# Nanobody mutations at the surface of a riboflavin kinase

The target is riboflavin kinase from Candidatus Thermoplasmatota, an enzyme that phosphorylates riboflavin, and the sequence used may be just one domain of the protein.

Target sequence: MILEGVVVSGLGRGGHFLSIPHYRRLLSEITGFEPYPGTLNVLVGRDRALSAVLRGLRIPEAVVDGRTYGGAWLAPVEIVGNPEIPAWAILPDRSAHPDQLEIISDRNLRRALGLRDGDRILLRVKSI

The binder is a nanobody (VHH) of 117 residues, numbered sequentially along the chain and not by an antibody scheme.

Starting design: QVQLVESGGGLVQAGGSLRLSCAASGITSRLVVAAWYRQDPGKQRALVARIIYDDSIKYDDSVKGRFTISRDNAKNTVHLQMNSLKPEDTAVYYCNAIELLTLEKYWGQGTQVTVSS

In silico complex, binder last:
Amino acid sequence: MILEGVVVSGLGRGGHFLSIPHYRRLLSEITGFEPYPGTLNVLVGRDRALSAVLRGLRIPEAVVDGRTYGGAWLAPVEIVGNPEIPAWAILPDRSAHPDQLEIISDRNLRRALGLRDGDRILLRVKSI
Amino acid sequence: QVQLVESGGGLVQAGGSLRLSCAASGITSRLVVAAWYRQDPGKQRALVARIIYDDSIKYDDSVKGRFTISRDNAKNTVHLQMNSLKPEDTAVYYCNAIELLTLEKYWGQGTQVTVSS
Repeated sequence: MILEGVVVSGLGRGGHFLSIPHYRRLLSEITGFEPYPGTLNVLVGRDRALSAVLRGLRIPEAVVDGRTYGGAWLAPVEIVGNPEIPAWAILPDRSAHPDQLEIISDRNLRRALGLRDGDRILLRVKSI
Repeated sequence: QVQLVESGGGLVQAGGSLRLSCAASGITSRLVVAAWYRQDPGKQRALVARIIYDDSIKYDDSVKGRFTISRDNAKNTVHLQMNSLKPEDTAVYYCNAIELLTLEKYWGQGTQVTVSS
């Protein structure tokens, strides 16, 4: 599956799971990289966002240190044209923007790819 | 109930080989992460080798070229082939895994590896 998306500004809330040590450690073990503490937000549309991640991993709701955290879907993606850059797409269960995917990597993707808001990006959804 | 059971440890002379095995039972999906850790007395467990969902592998630098991690998805087993063993490799070795559908992390009971000079 190939997704075309539009780079959009995050609300400063992207990568919420990356701020929680338990989930950050789990993500680093699963992805094989240390996540950069930030996401690239990509507008792809609600139906495409769901289709992209339903073949991936499910993080269920959890209680961590007495607080309840919502779950998410995750899938590995290839950045078309830059297959060496590791990336995963995240769709939180209660996202304010369910038509967007949050892309994580080992680096700042905007800087690494020279991306600005409104730029188009192609993502290939990888199988687990 | 998921269980990881290690086997294949024991006493071996320096320069020898051992093959550690870890059998996973009670899983309902495949493992997205499988790994071997070691523990020295008084220390925390340290990663020796890890294989993830796309078969990418990470080794600790001290074992590169001597140890090989592998898995058999049909048998739900994980292996560590340990060649050219040194006395410094003496430790308790633990199997570790993360299951796909639950993302639950599991540990085995450990198996002793002792390398005599």

The site on the target combines a helical stretch (Leu26, Glu29, Ile30 and Thr31, followed by Gly32 in a loop), strand residues (Leu57, Arg58, Ile59, Pro76 and Trp88), and the chain's C-terminal end (Lys126, Ser127 and Ile128).

Every structure and outcome here is a computational prediction, not a measurement. Each step mutates the template, meaning the best design so far, and is judged against it.

## Step 1: R50Q/T102I

Binder Arg50 in CDR2 only grazes target Glu29, and binder Thr102 in CDR3 is just as marginal against target Pro60. Replacing them with glutamine and isoleucine is computed to be strongly unfavorable, and the template stays.

The variant has no reliable placement on the target. Losing a positive charge near Glu29 may matter, but such faint contacts explain little, and the two mutations cannot be separated.

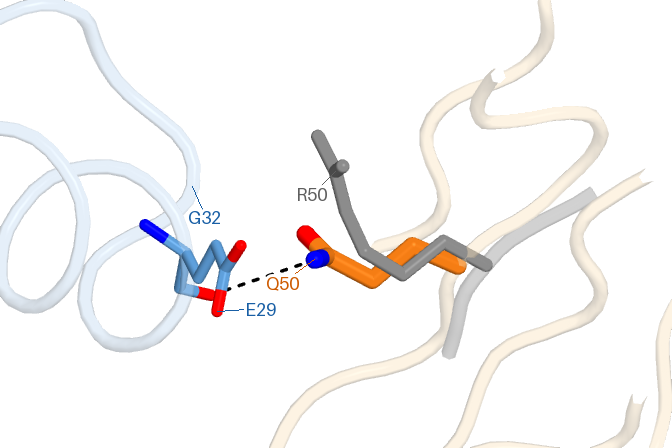
R50Q beside target Glu29 and Gly32, with the old side chain in gray, the new one in orange and target residues in blue. These views use one predicted model apiece and draw its polar contacts as dashes; the text follows the consensus of the predictions, so the two can differ.

## Step 2: V33S

Binder Val33 in CDR1 rests against target Ile30. Serine in its place is computed to be favorable, and V33S enters the template.

Ser33 donates a hydrogen bond to the backbone of target Glu29. Other contacts appear too: binder Val32 meets target Ile30, binder Arg50 settles against Glu29, and binder Ile52 reaches target Gly32. A small polar side chain probably lets the loops sit closer to the helix while satisfying an exposed backbone group.

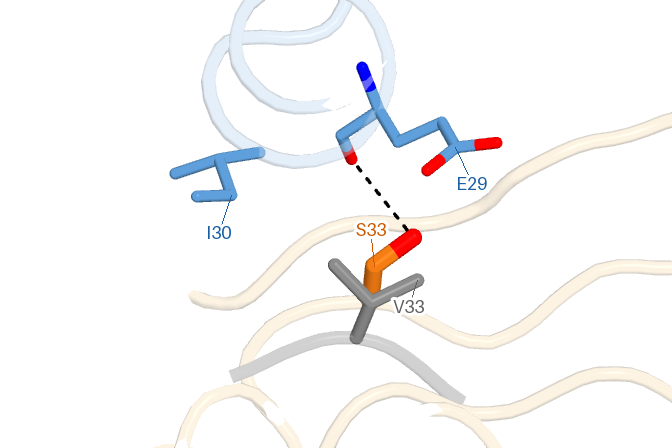
V33S with target Glu29 and Ile30.

## Step 3: V32F

Binder Val32 in CDR1 now lies against target Ile30, and this step enlarges it to phenylalanine. The mutation is computed to be highly unfavorable, so valine remains.

No dependable complex is predicted. Both residues are hydrophobic, which suggests that the trouble is shape: a rigid ring may not fit where the short valine does.

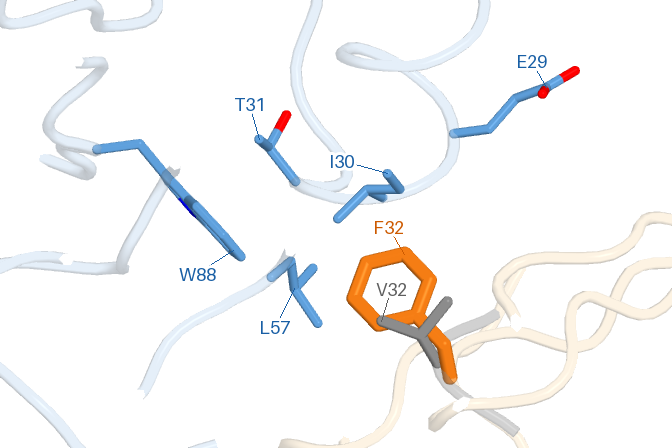
V32F overlaid on the template's pose, among target Glu29, Ile30, Thr31, Leu57 and Trp88.

## Step 4: K105P

In CDR3, binder Lys105 forms a salt bridge with target Glu29. A proline here is computed to be unfavorable by a wide margin and is dropped.

Pro105 makes no consistent contact with the target. The lost charge pair is the likeliest cause, although proline also removes a backbone NH and could distort the base of the loop.

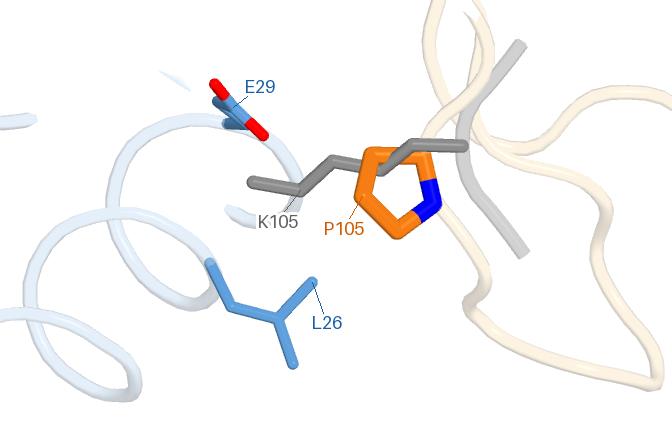
K105P near target Leu26 and Glu29.

## Step 5: I52Q

Binder Ile52 in CDR2 covers target Thr31 and Gly32, where the helix ends. The change to glutamine is computed to be strongly unfavorable, leaving the template as it is.

Gln52 still touches Gly32 and hydrogen bonds to the backbone of target Glu29 and Ile30. However, binder Ser33 loses its own bond to that backbone, and binder Val32 leaves Ile30. Glutamine seems to compete with serine for the same spot, so its new bonds come at the expense of an arrangement that fits better.

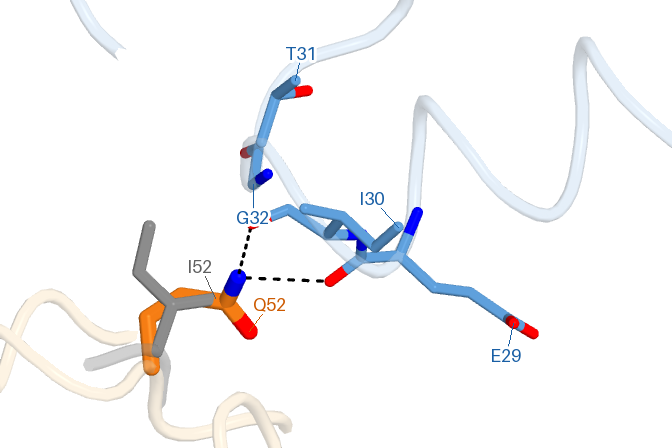
I52Q with target Glu29, Ile30, Thr31 and Gly32.

## Step 6: I98R

Binder Ile98 in CDR3 leans on target Glu29. Arginine at this position is computed to be unfavorable, and isoleucine stays.

Arg98 does form a salt bridge with Glu29, and it reaches target Leu26. But the Lys105 salt bridge disappears, binder Ser33 shifts from the backbone of Glu29 to its side chain, and binder Ile52 loses target Gly32. The arginine apparently displaces an existing partner of the glutamate and unsettles its neighbors.

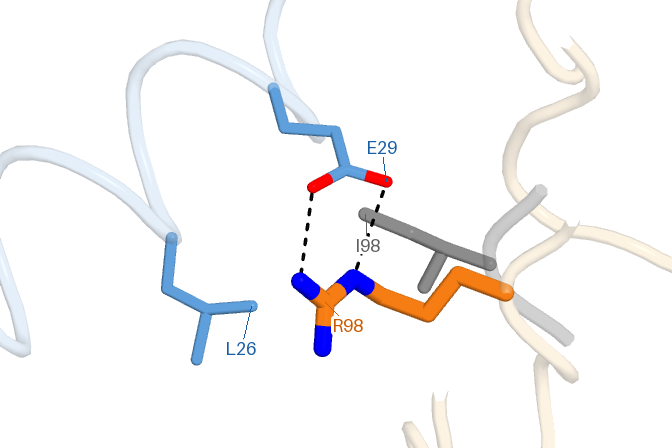
I98R with target Leu26 and Glu29.

## Step 7: K105D

Binder Lys105, still paired with target Glu29, becomes aspartate. This charge reversal is computed to be very unfavorable and is discarded.

The binder's position on the target becomes uncertain. Aspartate would put a negative charge near the glutamate, and since proline also fares badly, the simplest reading is that the positive charge at 105 matters.

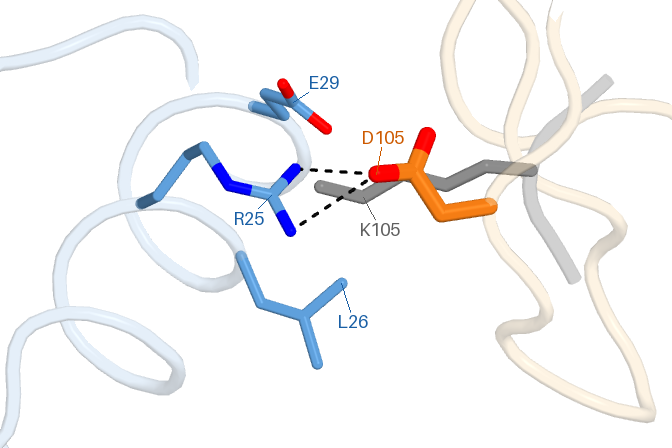
K105D near target Arg25, Leu26 and Glu29.

## Step 8: Y53P

Binder Tyr53 in CDR2 spreads across target Pro76, Trp88 and Ile128. Substituting proline is computed to be severely unfavorable, so the template keeps its tyrosine.

The prediction yields no trustworthy binding mode. Proline is probably too small to cover this hydrophobic patch, and it may also reshape the loop.

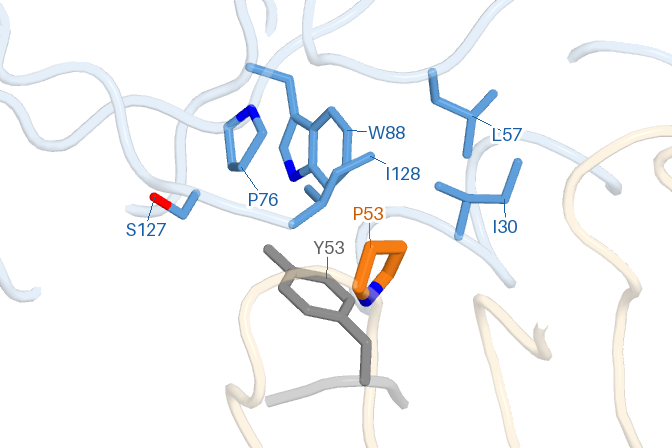
Y53P facing target Ile30, Leu57, Pro76, Trp88, Ser127 and Ile128.

## Step 9: R30G

Binder Arg30 in CDR1 hydrogen bonds to the backbone of Ile128, the target's last residue. Cutting it back to glycine is computed to be strongly unfavorable, and the mutation is not kept.

The variant cannot be placed with confidence. Glycine has no side chain to reach the end of the target chain, and nothing is added to replace that bond, which may be an important tether.

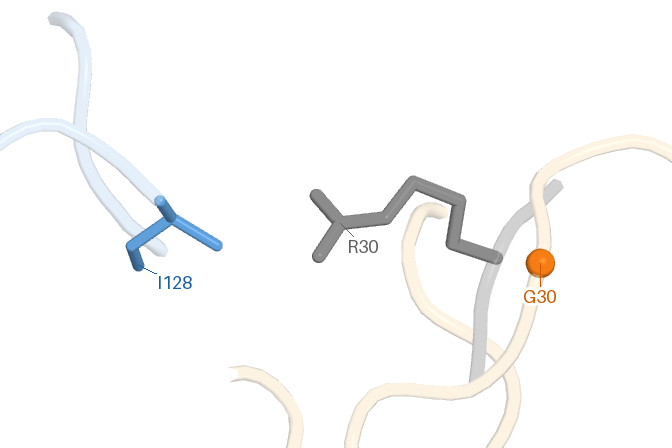
R30G overlaid on the template's pose, beside target Ile128.

## Step 10: I52Y

Binder Ile52, lying over target Thr31 and Gly32, is changed to tyrosine. The result is computed to be unfavorable to a large degree, and the template is unchanged.

The binder is modelled in a different pose, where Tyr52 touches target Asn82 and Ile85 and hydrogen bonds to Glu84. These contacts lie away from the original site, suggesting that the ring is hard to accommodate at the end of the helix.

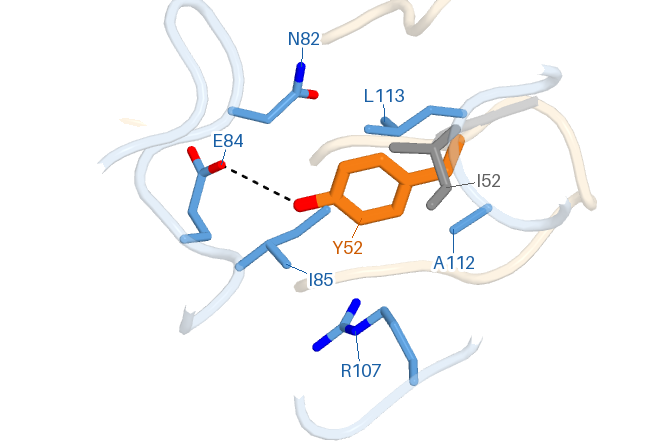
I52Y with the template overlaid on the variant's pose, near target Asn82, Glu84, Ile85, Arg107, Ala112 and Leu113.

## Step 11: R30D

This step puts aspartate in place of binder Arg30, the donor to the backbone of target Ile128. It is computed to be highly unfavorable, so arginine remains.

No settled pose emerges. Like glycine, aspartate offers no side-chain donor, and its charge may also be repelled by the target's terminal carboxylate.

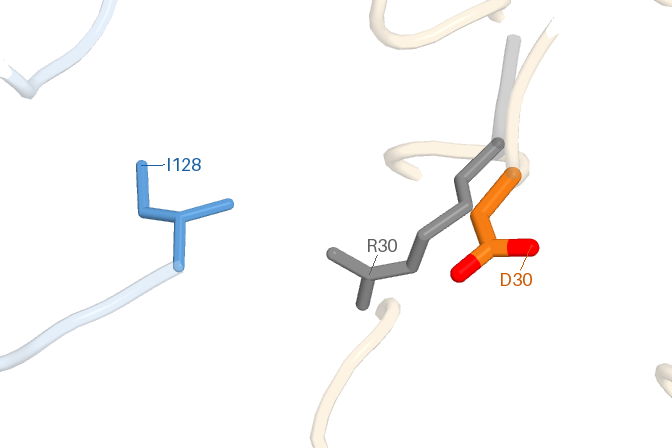
R30D overlaid on the template's pose, beside target Ile128.

## Step 12: I98Y

Binder Ile98, in contact with target Glu29, is replaced by tyrosine. This mutation is computed to be favorable, and the template now carries V33S/I98Y.

Tyr98 lies along target Leu26, Glu29 and Ile30 and hydrogen bonds to Glu29. Binder Tyr37 in the framework gains a bond to the same glutamate, and binder Leu103 reaches target Arg58, while binder Val32 loosens from Ile30. The ring likely suits the hydrophobic face of the helix, and its neutral hydroxyl, unlike Arg98, can join Glu29 without displacing Lys105.

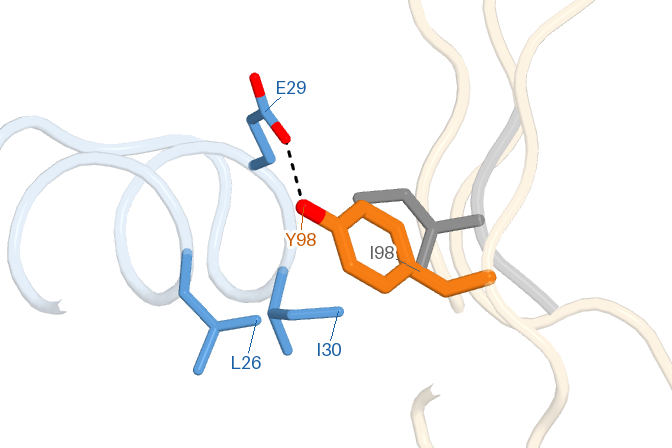
I98Y with target Leu26, Glu29 and Ile30.

## Step 13: Y53L

Leucine replaces binder Tyr53, which covers target Pro76, Trp88 and Ile128. The exchange is computed to be strongly unfavorable and is set aside.

The complex is no longer predicted reliably. Leucine avoids the backbone constraints of proline, so this result points more directly to the side chain: hydrophobicity alone seems insufficient without tyrosine's broad, flat ring or its hydroxyl.

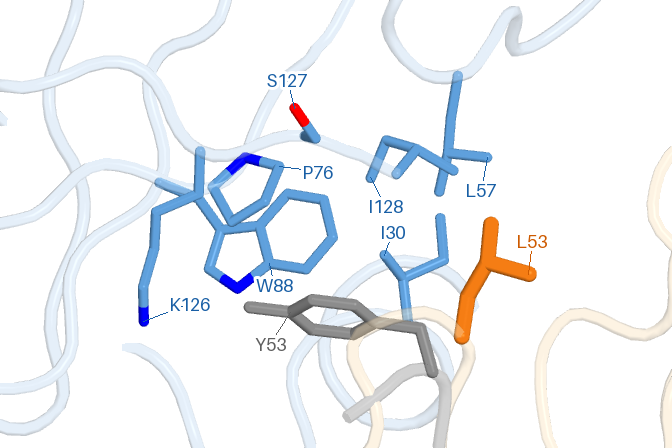
Y53L facing target Ile30, Leu57, Pro76, Trp88, Lys126, Ser127 and Ile128.

## Step 14: Y53V

The same binder tyrosine, on the patch around target Trp88, becomes valine. This too is computed to be very unfavorable, and Tyr53 stays.

Again the placement is unresolved. Proline, leucine and valine are all shorter than tyrosine and none is aromatic, which fits a need for both reach and surface area.

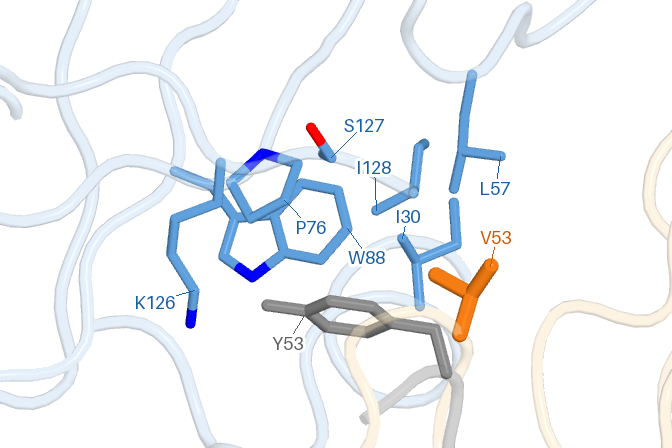
Y53V facing target Ile30, Leu57, Pro76, Trp88, Lys126, Ser127 and Ile128.

## Step 15: L103R

Binder Leu103 in CDR3 nestles among target Ile30, Leu57, Arg58 and Ile59. An arginine here is computed to be heavily unfavorable, and the template retains leucine.

The variant finds no convincing seat on the target. Burying a charge among mostly aliphatic residues is probably costly, and target Arg58 may add repulsion.

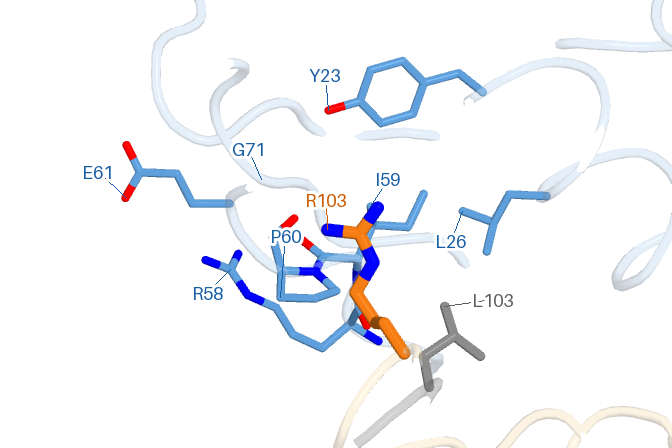
L103R overlaid on the template's pose, near target Tyr23, Leu26, Arg58, Ile59, Pro60, Glu61 and Gly71.

## Step 16: V32F/L100M

Binder Val32 now only brushes target Ile30, Leu57 and Ile128, while binder Leu100 in CDR3 sits against Leu57. Changing them to phenylalanine and methionine is computed to be strongly unfavorable, and neither is carried forward.

No well-defined complex results. V32F alone had the same effect on an earlier template and could account for this one, so little can be concluded about methionine.

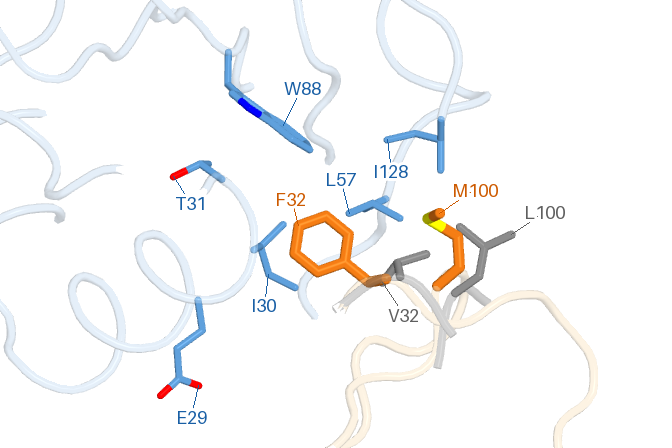
V32F/L100M overlaid on the template's pose, among target Glu29, Ile30, Thr31, Leu57, Trp88 and Ile128.

## Step 17: R30N/L100K

Binder Arg30 lies against target Ile128 and bonds to its backbone, and binder Leu100 touches target Leu57. They become asparagine and lysine. Together the mutations are computed to be favorable, and both join the template.

Asn30 has no persistent target contact, but Lys100 now hydrogen bonds to the backbone of Ile128. The tether appears to pass from CDR1 to CDR3, which would explain why arginine can be lost here but not in R30G or R30D. Neither mutation is tested alone, so the gain belongs to the pair.

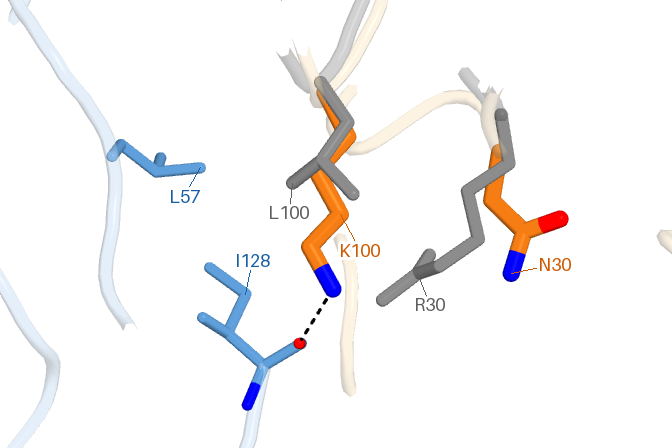
R30N/L100K with target Leu57 and Ile128.

## Step 18: I52F/L103K

Binder Ile52 covers target Thr31 and Gly32, and binder Leu103 contacts target Ile30, Leu57 and Ile59. Introducing phenylalanine and lysine is computed to be highly unfavorable, and the template stands.

The binder shifts to another pose. Phe52 meets target Asn82, Ile85 and Ala112. Lys103 forms a salt bridge with target Glu4 and lies against Leu122 and the like-charged Arg120. The mutations echo I52Y and L103R, so either could be responsible.

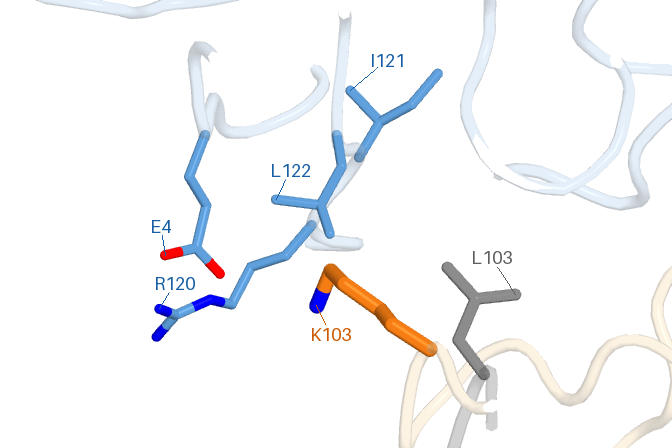
L103K with the template overlaid on the variant's pose, near target Glu4, Arg120, Ile121 and Leu122.

## The resulting design

The best design overall comes from step 17 and carries R30N/V33S/I98Y/L100K. It is computed to be far more favorable than the start, and its interface is predicted with confidence.

Final sequence: QVQLVESGGGLVQAGGSLRLSCAASGITSNLVSAAWYRQDPGKQRALVARIIYDDSIKYDDSVKGRFTISRDNAKNTVHLQMNSLKPEDTAVYYCNAYEKLTLEKYWGQGTQVTVSS

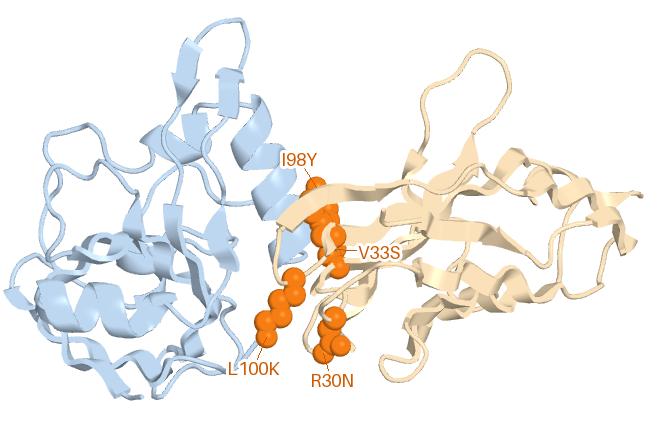
The whole final complex, with the target in pale blue, the binder in pale orange and side chains that differ from the start as orange spheres.

## What this target wants from a binder

The predictions favor a polar network around target Glu29. Binder Ser33 bonds to its backbone, Tyr37 and Tyr98 supply neutral hydrogen bonds, and Arg50 and Lys105 form salt bridges. Tyr98 also covers the neighboring Leu26 and Ile30.

Around that network, they favor closely fitted hydrophobic side chains. Binder Tyr53 spans target Pro76, Trp88 and Ile128 and bonds to Lys126. Binder Leu103 sits against target Ile30, Leu57 and Ile59. Compact aliphatic residues suit binder position 32, beside target Leu57 and Ile128, and position 52, over target Thr31 and Gly32. The backbone of Ile128 appears to need a long, positively charged donor, supplied by either binder Arg30 or Lys100.

The predictions argue against aromatic rings at binder positions 32 and 52, smaller aliphatic residues at 53, positive charge at 103, and removing the charge at 105. They also disfavor new polar contacts that displace existing ones, as Gln52 and Arg98 do, and giving up the bond to Ile128 without a replacement.